Substitutions in a minibinder for a winged helix-turn-helix regulator

The target is a winged helix-turn-helix transcriptional regulator from the Terrabacteria group: MESTRTTFESLSMPLIAHLARMGRRAVDASIEPGGLRHRQVIALNLLSQRGAMSQQAVGEMLGLDPSNVVGLLNELEERGLTIRRRDPADRRRHIVELSEGGETALKAAQARLARVEDTMLHALSPKERATLHELLLRAVGTDRPDSDESGPRPASPPQCD

The starting design is a helical minibinder of 84 residues: SIEEVKELIEKIKNNIKRAIKLIKELIEDNKETIEKIKKGEADSEDIEDLIQSVKDALLDLYFIVMIIIDLLIRLGEAIERLLQ

Modelled complex:
């Protein structure tokens, strides 16, 4: 091989980490006072994709412990974005589903995220953005049940093995 | 060559500026959450958001520091070649 050494300047991982940080900052800056937080948007998106789910299932899909999922769902219900009710077949179980208000709020959040992405990737043409998306989908793999943008964090330092 | 040394010094300076900017942004982005914590108004999500913001910044900073270290090593090698 021509090169005898890989430098950090030649790796994509630092660029991915930087873009992830830039993206989170830009999303956070785009949220109006009283607007939906990132985790709230992820929860609404999950309910939109999967339909009605038990409260436990929401917690499991989002990787939240029970107290955090209860707090999240309480806030969403207080805002009228979800409907939570007891399972008719088992009154000990709660079922959560997206309300009409939740669907509207999710669409607005998705539009806001799209505008943030347009700004973040402004140096790339639409064709280049489509290619980037395709490449990223392949890189993250599709062995997970859901490959939405709420997936894994940017890569950690190299692991053993 | 002297031109290589100048280029490496400029890259080091630029990456140090990137690191400083990152730290300033981390502080600014989180000052509202810190104020909530001081007032006892922060919930668990506020605390988790702060932790995540710090983790994101630390990962970005880690790579900037690694780039600076690599550039410093290359600068030392370039200076040795120049002095021969």
């Amino acid at each position: 091989m021509e090169s005898t050494r890989t430098t950090f300047e030649s790796l994509s991982m630092p660029l991915i980490a930087h873009l992830a940080r830039m993206g989170r900052r830009a999303v956070d800056a785009s949220i109006e006072p009283g607007g939906l937080r990132h985790r709230q948007v992820i929860a609404l998106n999950l309910l939109s994709q999967r339909g009605a789910m038990s409260q436990q299932a929401v917690g499991e899909m989002l990787g939240l412990d029970p107290s955090n999922v209860v707090g999240l769902l309480n806030e969403l219900e207080e805002r009228g974005l979800t409907i939570r009710r007891r399972d008719p077949a088992d009154r000990r179980r709660h079922i959560v589903e997206l309300s009409e208000g939740g669907e509207t709020a999710l669409k607005a959040a998705q539009a806001r995220l799209a505008r943030v992405e347009d700004t973040m990737l402004h140096a790339l043409s639409p064709k280049e953005r489509a290619t980037l998306h395709e490449l990223l989908l392949r890189a993250v793999g599709t062995d997970r049940p859901d490959s939405d943008e709420s997936g894994p964090r940017p890569a950690s330092p190299p692991q053993c093995d | 060559s002297i031109e290589e040394v100048k280029e490496l010094i400029e890259k080091i300076k630029n990456n140090i500026k990137r690191a400083i900017k990152l730290i300033k942004e981390l502080i600014e982005d989180n000052k509202e959450t810190i104020e909530k914590i001081k007032k006892g108004e922060a919930d668990s999500e506020d605390i988790e958001d702060l932790i995540q913001s710090v983790k994101d910044a630390l990962l970005d900073l880690y790579f900037i520091v690694m780039i600076i270290i690599d550039l410093l090593i290359r600068l030392g090698e370039a200076i040795e070649r120049l002095l021969q």

One part of the target site offers the nonpolar Phe8, Met13, Pro14 and Ala17, alongside Thr7, Glu9 and His18. The rest is rich in positive charge, with Arg21, Arg24, Arg25, Arg37 and Arg39 joined by His38 and Asn68. Thr7 and Arg37 lie in loops, the others in helices. All structures and binding effects here are computed estimates, untested by experiment.

The first mutant carries Asp70Glu, in the binder's second helix. Asp70 has no assignable contacts, because the starting design cannot be placed reliably on the target. Upon this substitution, the complex is predicted to form more readily. Glu70 rests against target Thr7 and Phe8 and hydrogen bonds to the Phe8 backbone, so its extra methylene probably supplies useful reach. This becomes the best design so far, and each later mutant is built from and compared with whichever design holds that place.

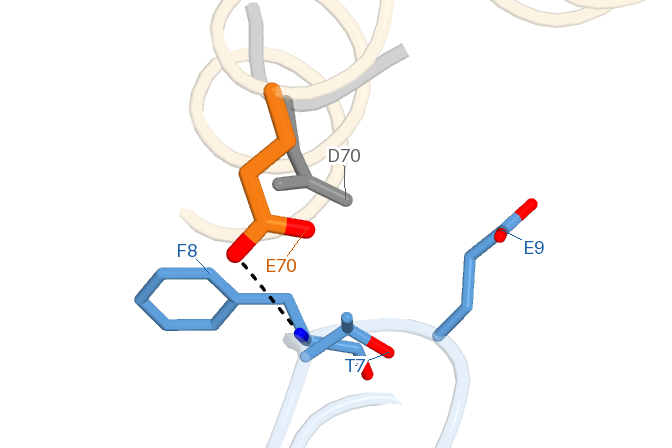
Asp70Glu, with the old side chain in gray, the new one in orange, and target Thr7, Phe8 and Glu9 in blue. Each close-up shows one of several predicted models, with close polar atoms joined by dashes; some don't hold up in repeat predictions, and the text doesn't count them.

Glu25His, in the first helix, replaces a glutamate that forms salt bridges with target Arg21 and Arg25 and lies against the latter. Following this change, the binder is expected to bind far more weakly, and no dependable pose emerges. Histidine is mostly neutral and presumably cannot stand in for a carboxylate shared by two arginines. Glu25 stays.

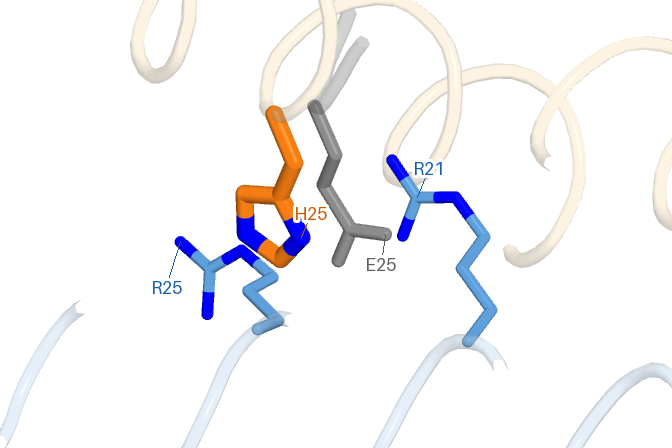
Glu25His beside target Arg21 and Arg25.

Glu45Lys sits near the start of the second helix, where Glu45 touches target Arg37 and Arg39, forming a salt bridge with the former and a hydrogen bond to the backbone of the latter. When introduced into this binder, it severely impairs predicted binding. The binder has no clear placement, probably because a positive side chain now faces positive partners. The substitution is dropped.

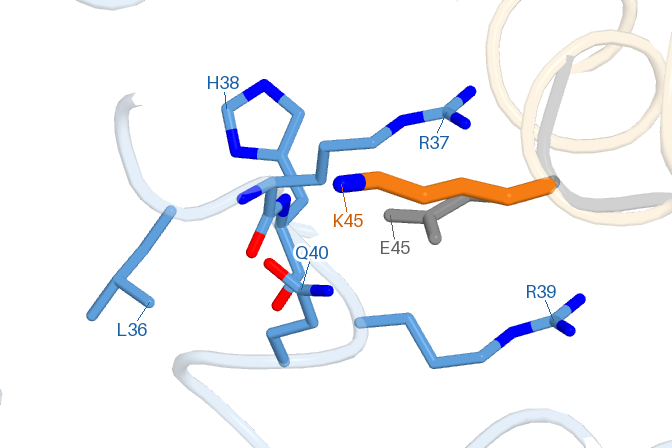
Glu45Lys laid onto the earlier design's pose, with target Leu36, Arg37, His38, Arg39 and Gln40.

Phe63Asn changes a second-helix residue whose ring nestles against target Phe8, Met13, Pro14 and Ala17. The predicted effect is that binding gets much weaker. The modeled complex is too uncertain to show new contacts, but a small polar amide would plausibly leave this hydrophobic patch poorly covered. Phe63 is retained.

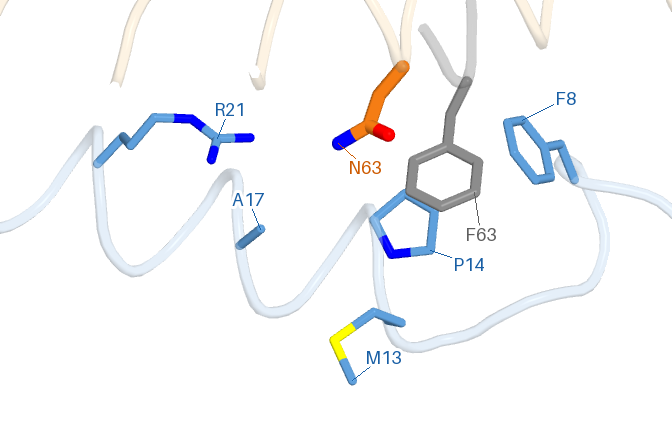
Phe63Asn with target Phe8, Met13, Pro14, Ala17 and Arg21.

One helical turn along, Ile67Tyr replaces a side chain in contact with target Phe8 and Glu9. Upon this substitution, the modeled complex forms more readily. Tyr67 keeps both contacts and adds a hydrogen bond to Glu9, while binder Asp60 gains a salt bridge with target Arg21. Tyrosine seems to suit these mixed neighbors, offering a ring for packing and a hydroxyl for the carboxylate. It is carried forward.

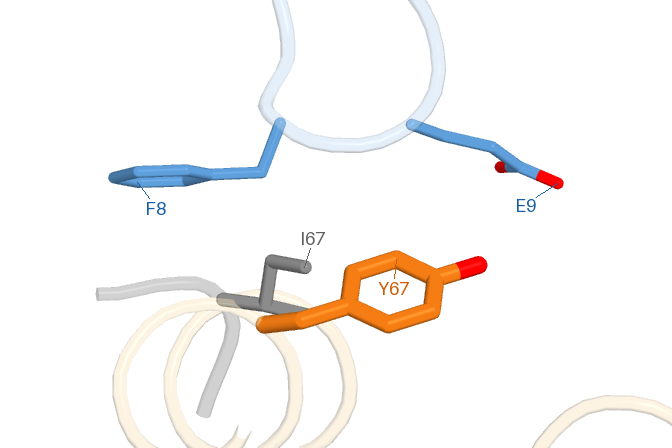
Ile67Tyr next to target Phe8 and Glu9.

Asp60Glu lengthens that second-helix aspartate, which touches target His18 and Arg21, with a hydrogen bond to the histidine and a salt bridge to the arginine. Following the change, the binder is predicted to bind more strongly. Glu60 preserves both polar bonds but no longer packs against Arg21, and binder Lys36 comes close to the similarly charged target Arg37. These contacts do not explain the gain, though a longer side chain might allow better bond geometry. Glu60 is kept.

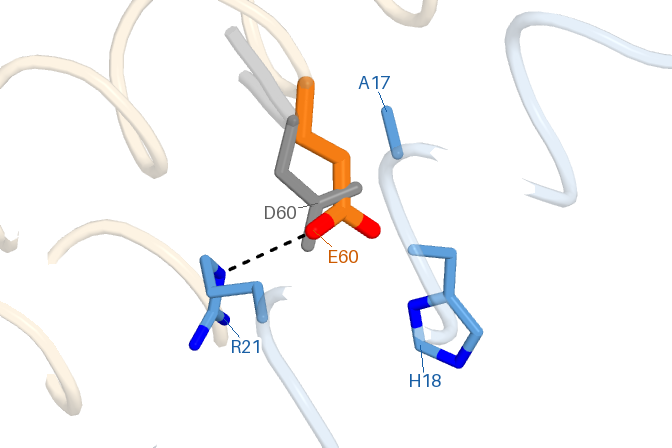
Asp60Glu with target Ala17, His18 and Arg21.

The next mutant combines Leu22Ile in the first helix with Glu48Asp in the second. Leu22 leans on target Arg21, and Glu48 forms a salt bridge with target Arg39. Introduced together, the substitutions improve computed binding. Both new residues keep those interactions, and binder Lys36 is no longer close to target Arg37. Relief of that repulsion may help, but neither substitution can be credited alone. Both enter the best design so far.

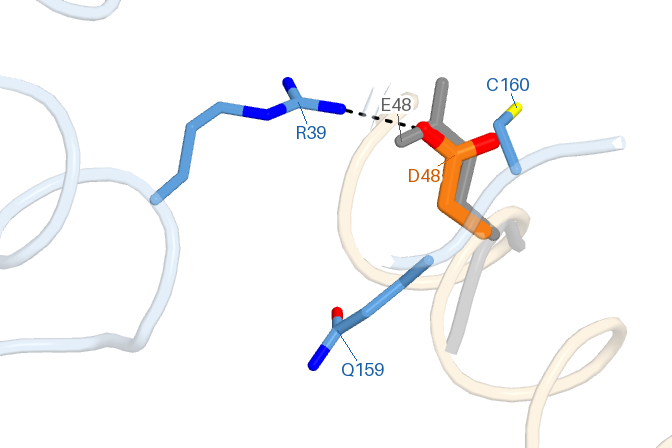
Glu48Asp with target Arg39, Gln159 and Cys160.

Asp43Ser comes paired with Ser53Ile. Asp43, in the loop between the binder's helices, forms a salt bridge with target Arg37, while Ser53, in the second helix, has no consistent target contact. The expected effect is that binding gets weaker. Ser43 only grazes Arg37. Ile53 settles against target Arg24, but binder Gln52 and Asp56 lose their packing against target Arg24 and Arg21, respectively. The missing charge, the rearranged packing or both could be responsible, and neither substitution is kept.

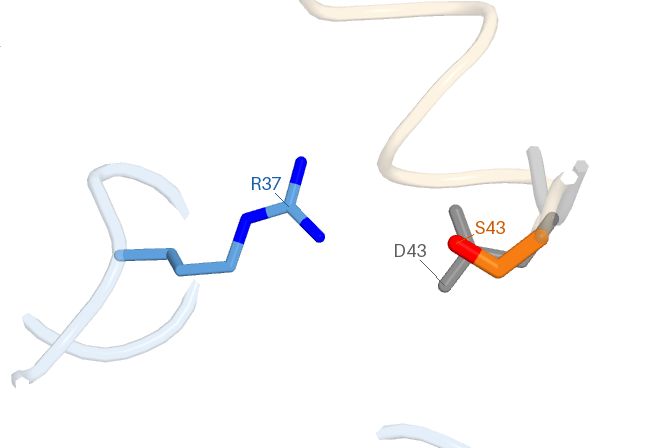
Asp43Ser near target Arg37.

Glu45Lys now returns in the updated binder, where Glu45 still makes the same contacts with target Arg37 and Arg39. Upon this substitution, the complex is predicted to form far less readily. Lys45 merely brushes target Glu75. Binder Asp43 and Asp46 lose their salt bridges to Arg37, and binder Ser44 loses its hydrogen bond to Arg39. One reversed charge appears to unsettle the surrounding network, so Glu45 stays.

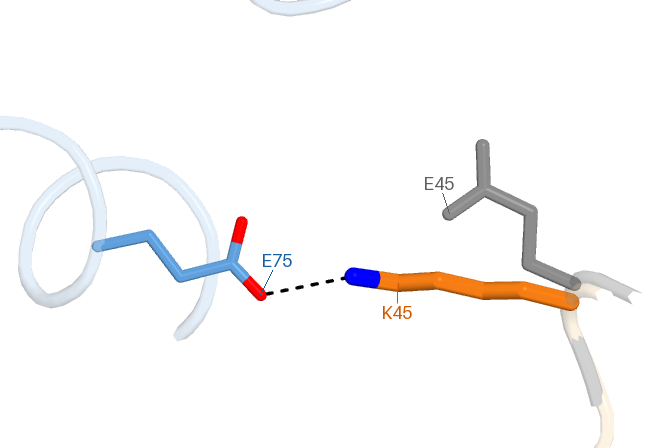
Glu45Lys with target Glu75, the old binder laid onto the new pose.

Another mutant pairs Glu45Asp with Lys55Arg, both in the second helix. Glu45 engages target Arg37 and Arg39, whereas Lys55 has no lasting partner on the target. Following these substitutions, the binder is expected to bind more weakly. Asp45 still touches Arg37, but its salt bridge moves to Arg39 and the backbone hydrogen bond disappears, as does the bond from binder Ser44 to target Asn68. Arg55 also lacks a stable contact. This suggests that length matters as well as charge at position 45, although the two changes are not separated. The pair is set aside.

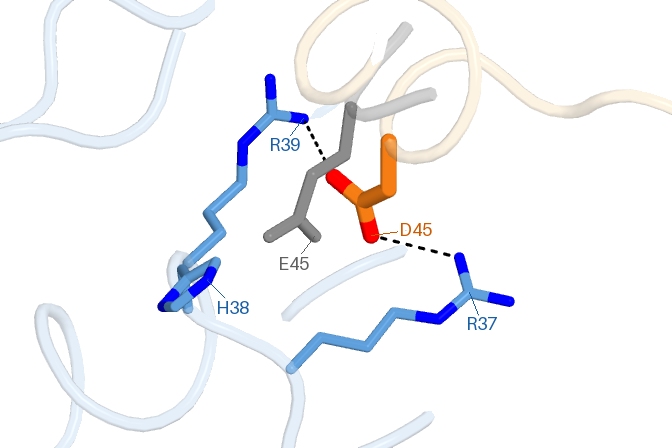
Glu45Asp with target Arg37, His38 and Arg39.

Glu70Gln removes the charge from the binder residue that rests on target Thr7 and bonds to the Phe8 backbone. When introduced, it has essentially no effect on predicted binding. Gln70 makes only glancing contact with Phe8, so neither the charge nor that hydrogen bond seems essential. The length shared by glutamate and glutamine may be what counts, though the contacts do not show why. With nothing gained, Glu70 remains.

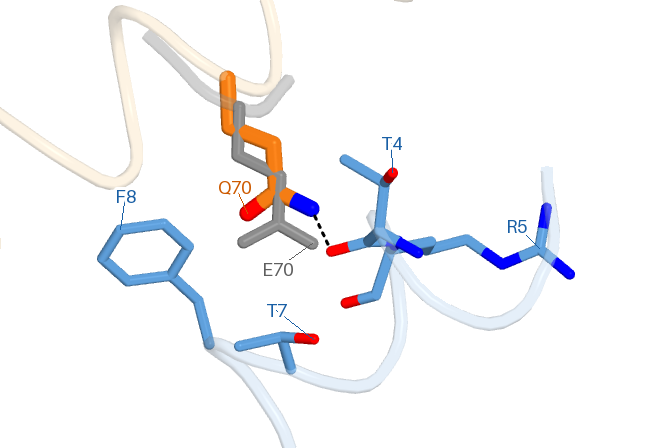
Glu70Gln with target Thr4, Arg5, Thr7 and Phe8.

Tyr67Asp replaces the tyrosine that lies against target Phe8 and Glu9 and hydrogen bonds to the latter. The computed effect is that binding gets weaker. Asp67 scarcely reaches Phe8. Also lost are the salt bridge from binder Lys11 to target Glu9, the contact of binder Phe63 with target Ala17, and the bond from binder Glu70 to the Phe8 backbone. A short acid probably gives up packing while repelling Glu9. Tyr67 is retained.

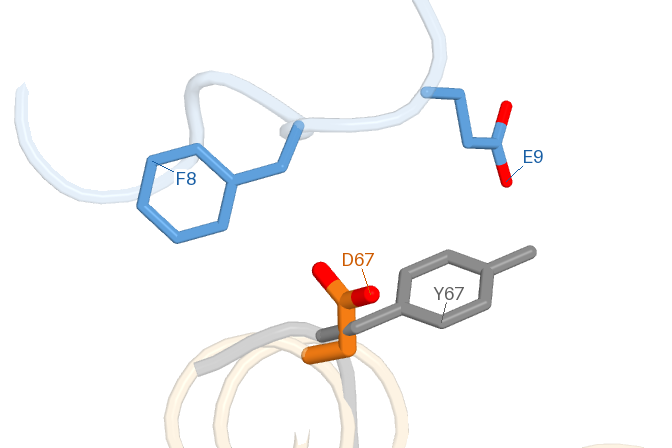
Tyr67Asp beside target Phe8 and Glu9.

Ile22Phe and Glu45Arg come together, changing the residue that touches target Arg21 and the one that engages target Arg37 and Arg39. Upon these substitutions, the modeled complex forms much less readily, with no trustworthy pose. Charge repulsion at position 45 would agree with the lysine mutants, but the bulkier Phe22 may contribute too. Neither is carried forward.

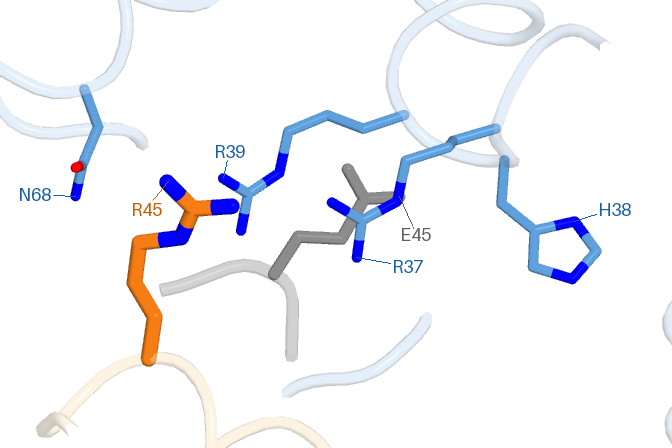
Glu45Arg laid onto the earlier design's pose, with target Arg37, His38, Arg39 and Asn68.

Leu26Ala and Asp29Asn both alter the first helix, where Leu26 lightly contacts target Arg21 and Asp29 forms a salt bridge with target Arg25. Following the pair, the binder is predicted to bind far more weakly. Ala26 has no persistent target contact, while Asn29 lies against Arg25 and hydrogen bonds to it. These modest shifts do not fully explain so large a drop. The lost charge may matter, or the leucine may support the binder's own fold. Both are discarded.

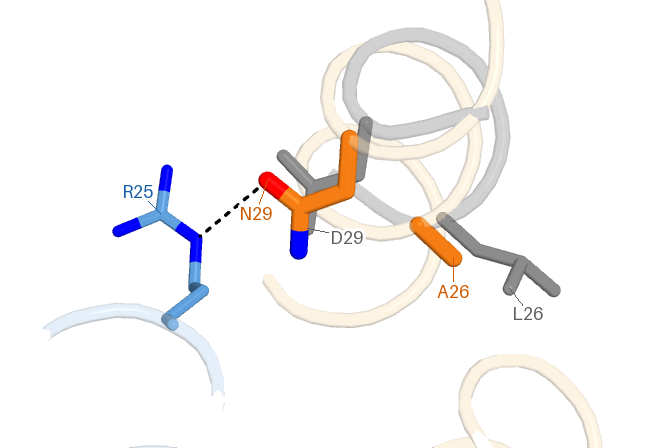
Asp29Asn and Leu26Ala with target Arg25.

Lys55Gln is combined with Tyr67Asp. Lys55 has no regular target partner, while Tyr67 contacts target Phe8 and Glu9. When introduced into this binder, the pair impairs predicted binding. Gln55 finds no partner either, and Asp67 again just skims Phe8, with the Lys11 salt bridge and Glu70 hydrogen bond lost from the binder. The resemblance to Tyr67Asp alone points to that substitution as the likely cause. Neither is kept.

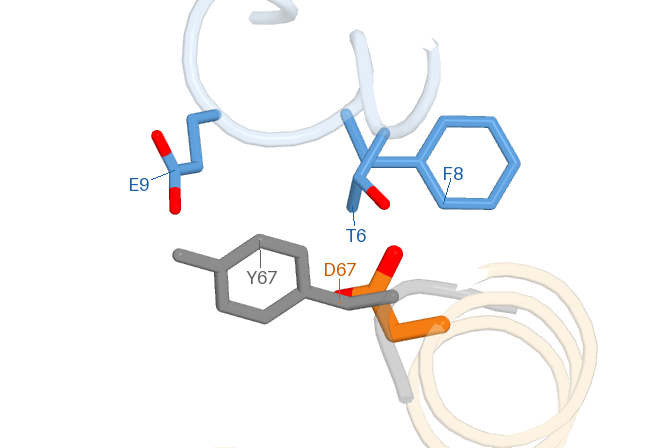
Tyr67Asp with target Phe8 and Glu9.

The best design overall carries Leu22Ile, Glu48Asp, Asp60Glu, Ile67Tyr and Asp70Glu. It has a confidently modeled interface and is predicted to bind far better than the start. Its sequence is: SIEEVKELIEKIKNNIKRAIKIIKELIEDNKETIEKIKKGEADSEDIDDLIQSVKDALLELYFIVMYIIELLIRLGEAIERLLQ

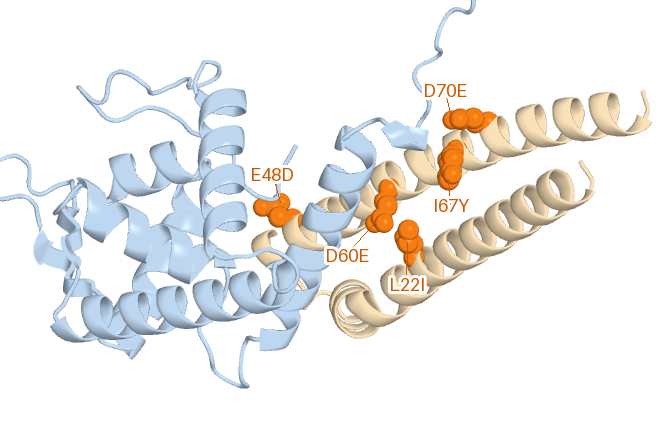
The whole final complex, with the target in pale blue, the binder in pale orange, and side chains that differ from the start as orange spheres.

Against this target, the predictions favor a binder that meets the arginines with acids. Binder Glu25 and Glu60 pair with target Arg21, and Glu25 and Asp29 with target Arg25. A binder cluster of Asp43, Glu45, Asp46, Asp48 and Asp49 faces target Arg37 and Arg39, with glutamate the best residue tried at position 45.

Around target Phe8, the predictions favor aromatic side chains: phenylalanine at binder position 63 to cover the nonpolar patch, and tyrosine at 67 to pack while bonding to target Glu9. Position 70 accepts glutamate or glutamine. They argue against a positive charge at 45, small polar residues at 63 or 67, and giving up acids that face the target's arginines, most clearly at position 25.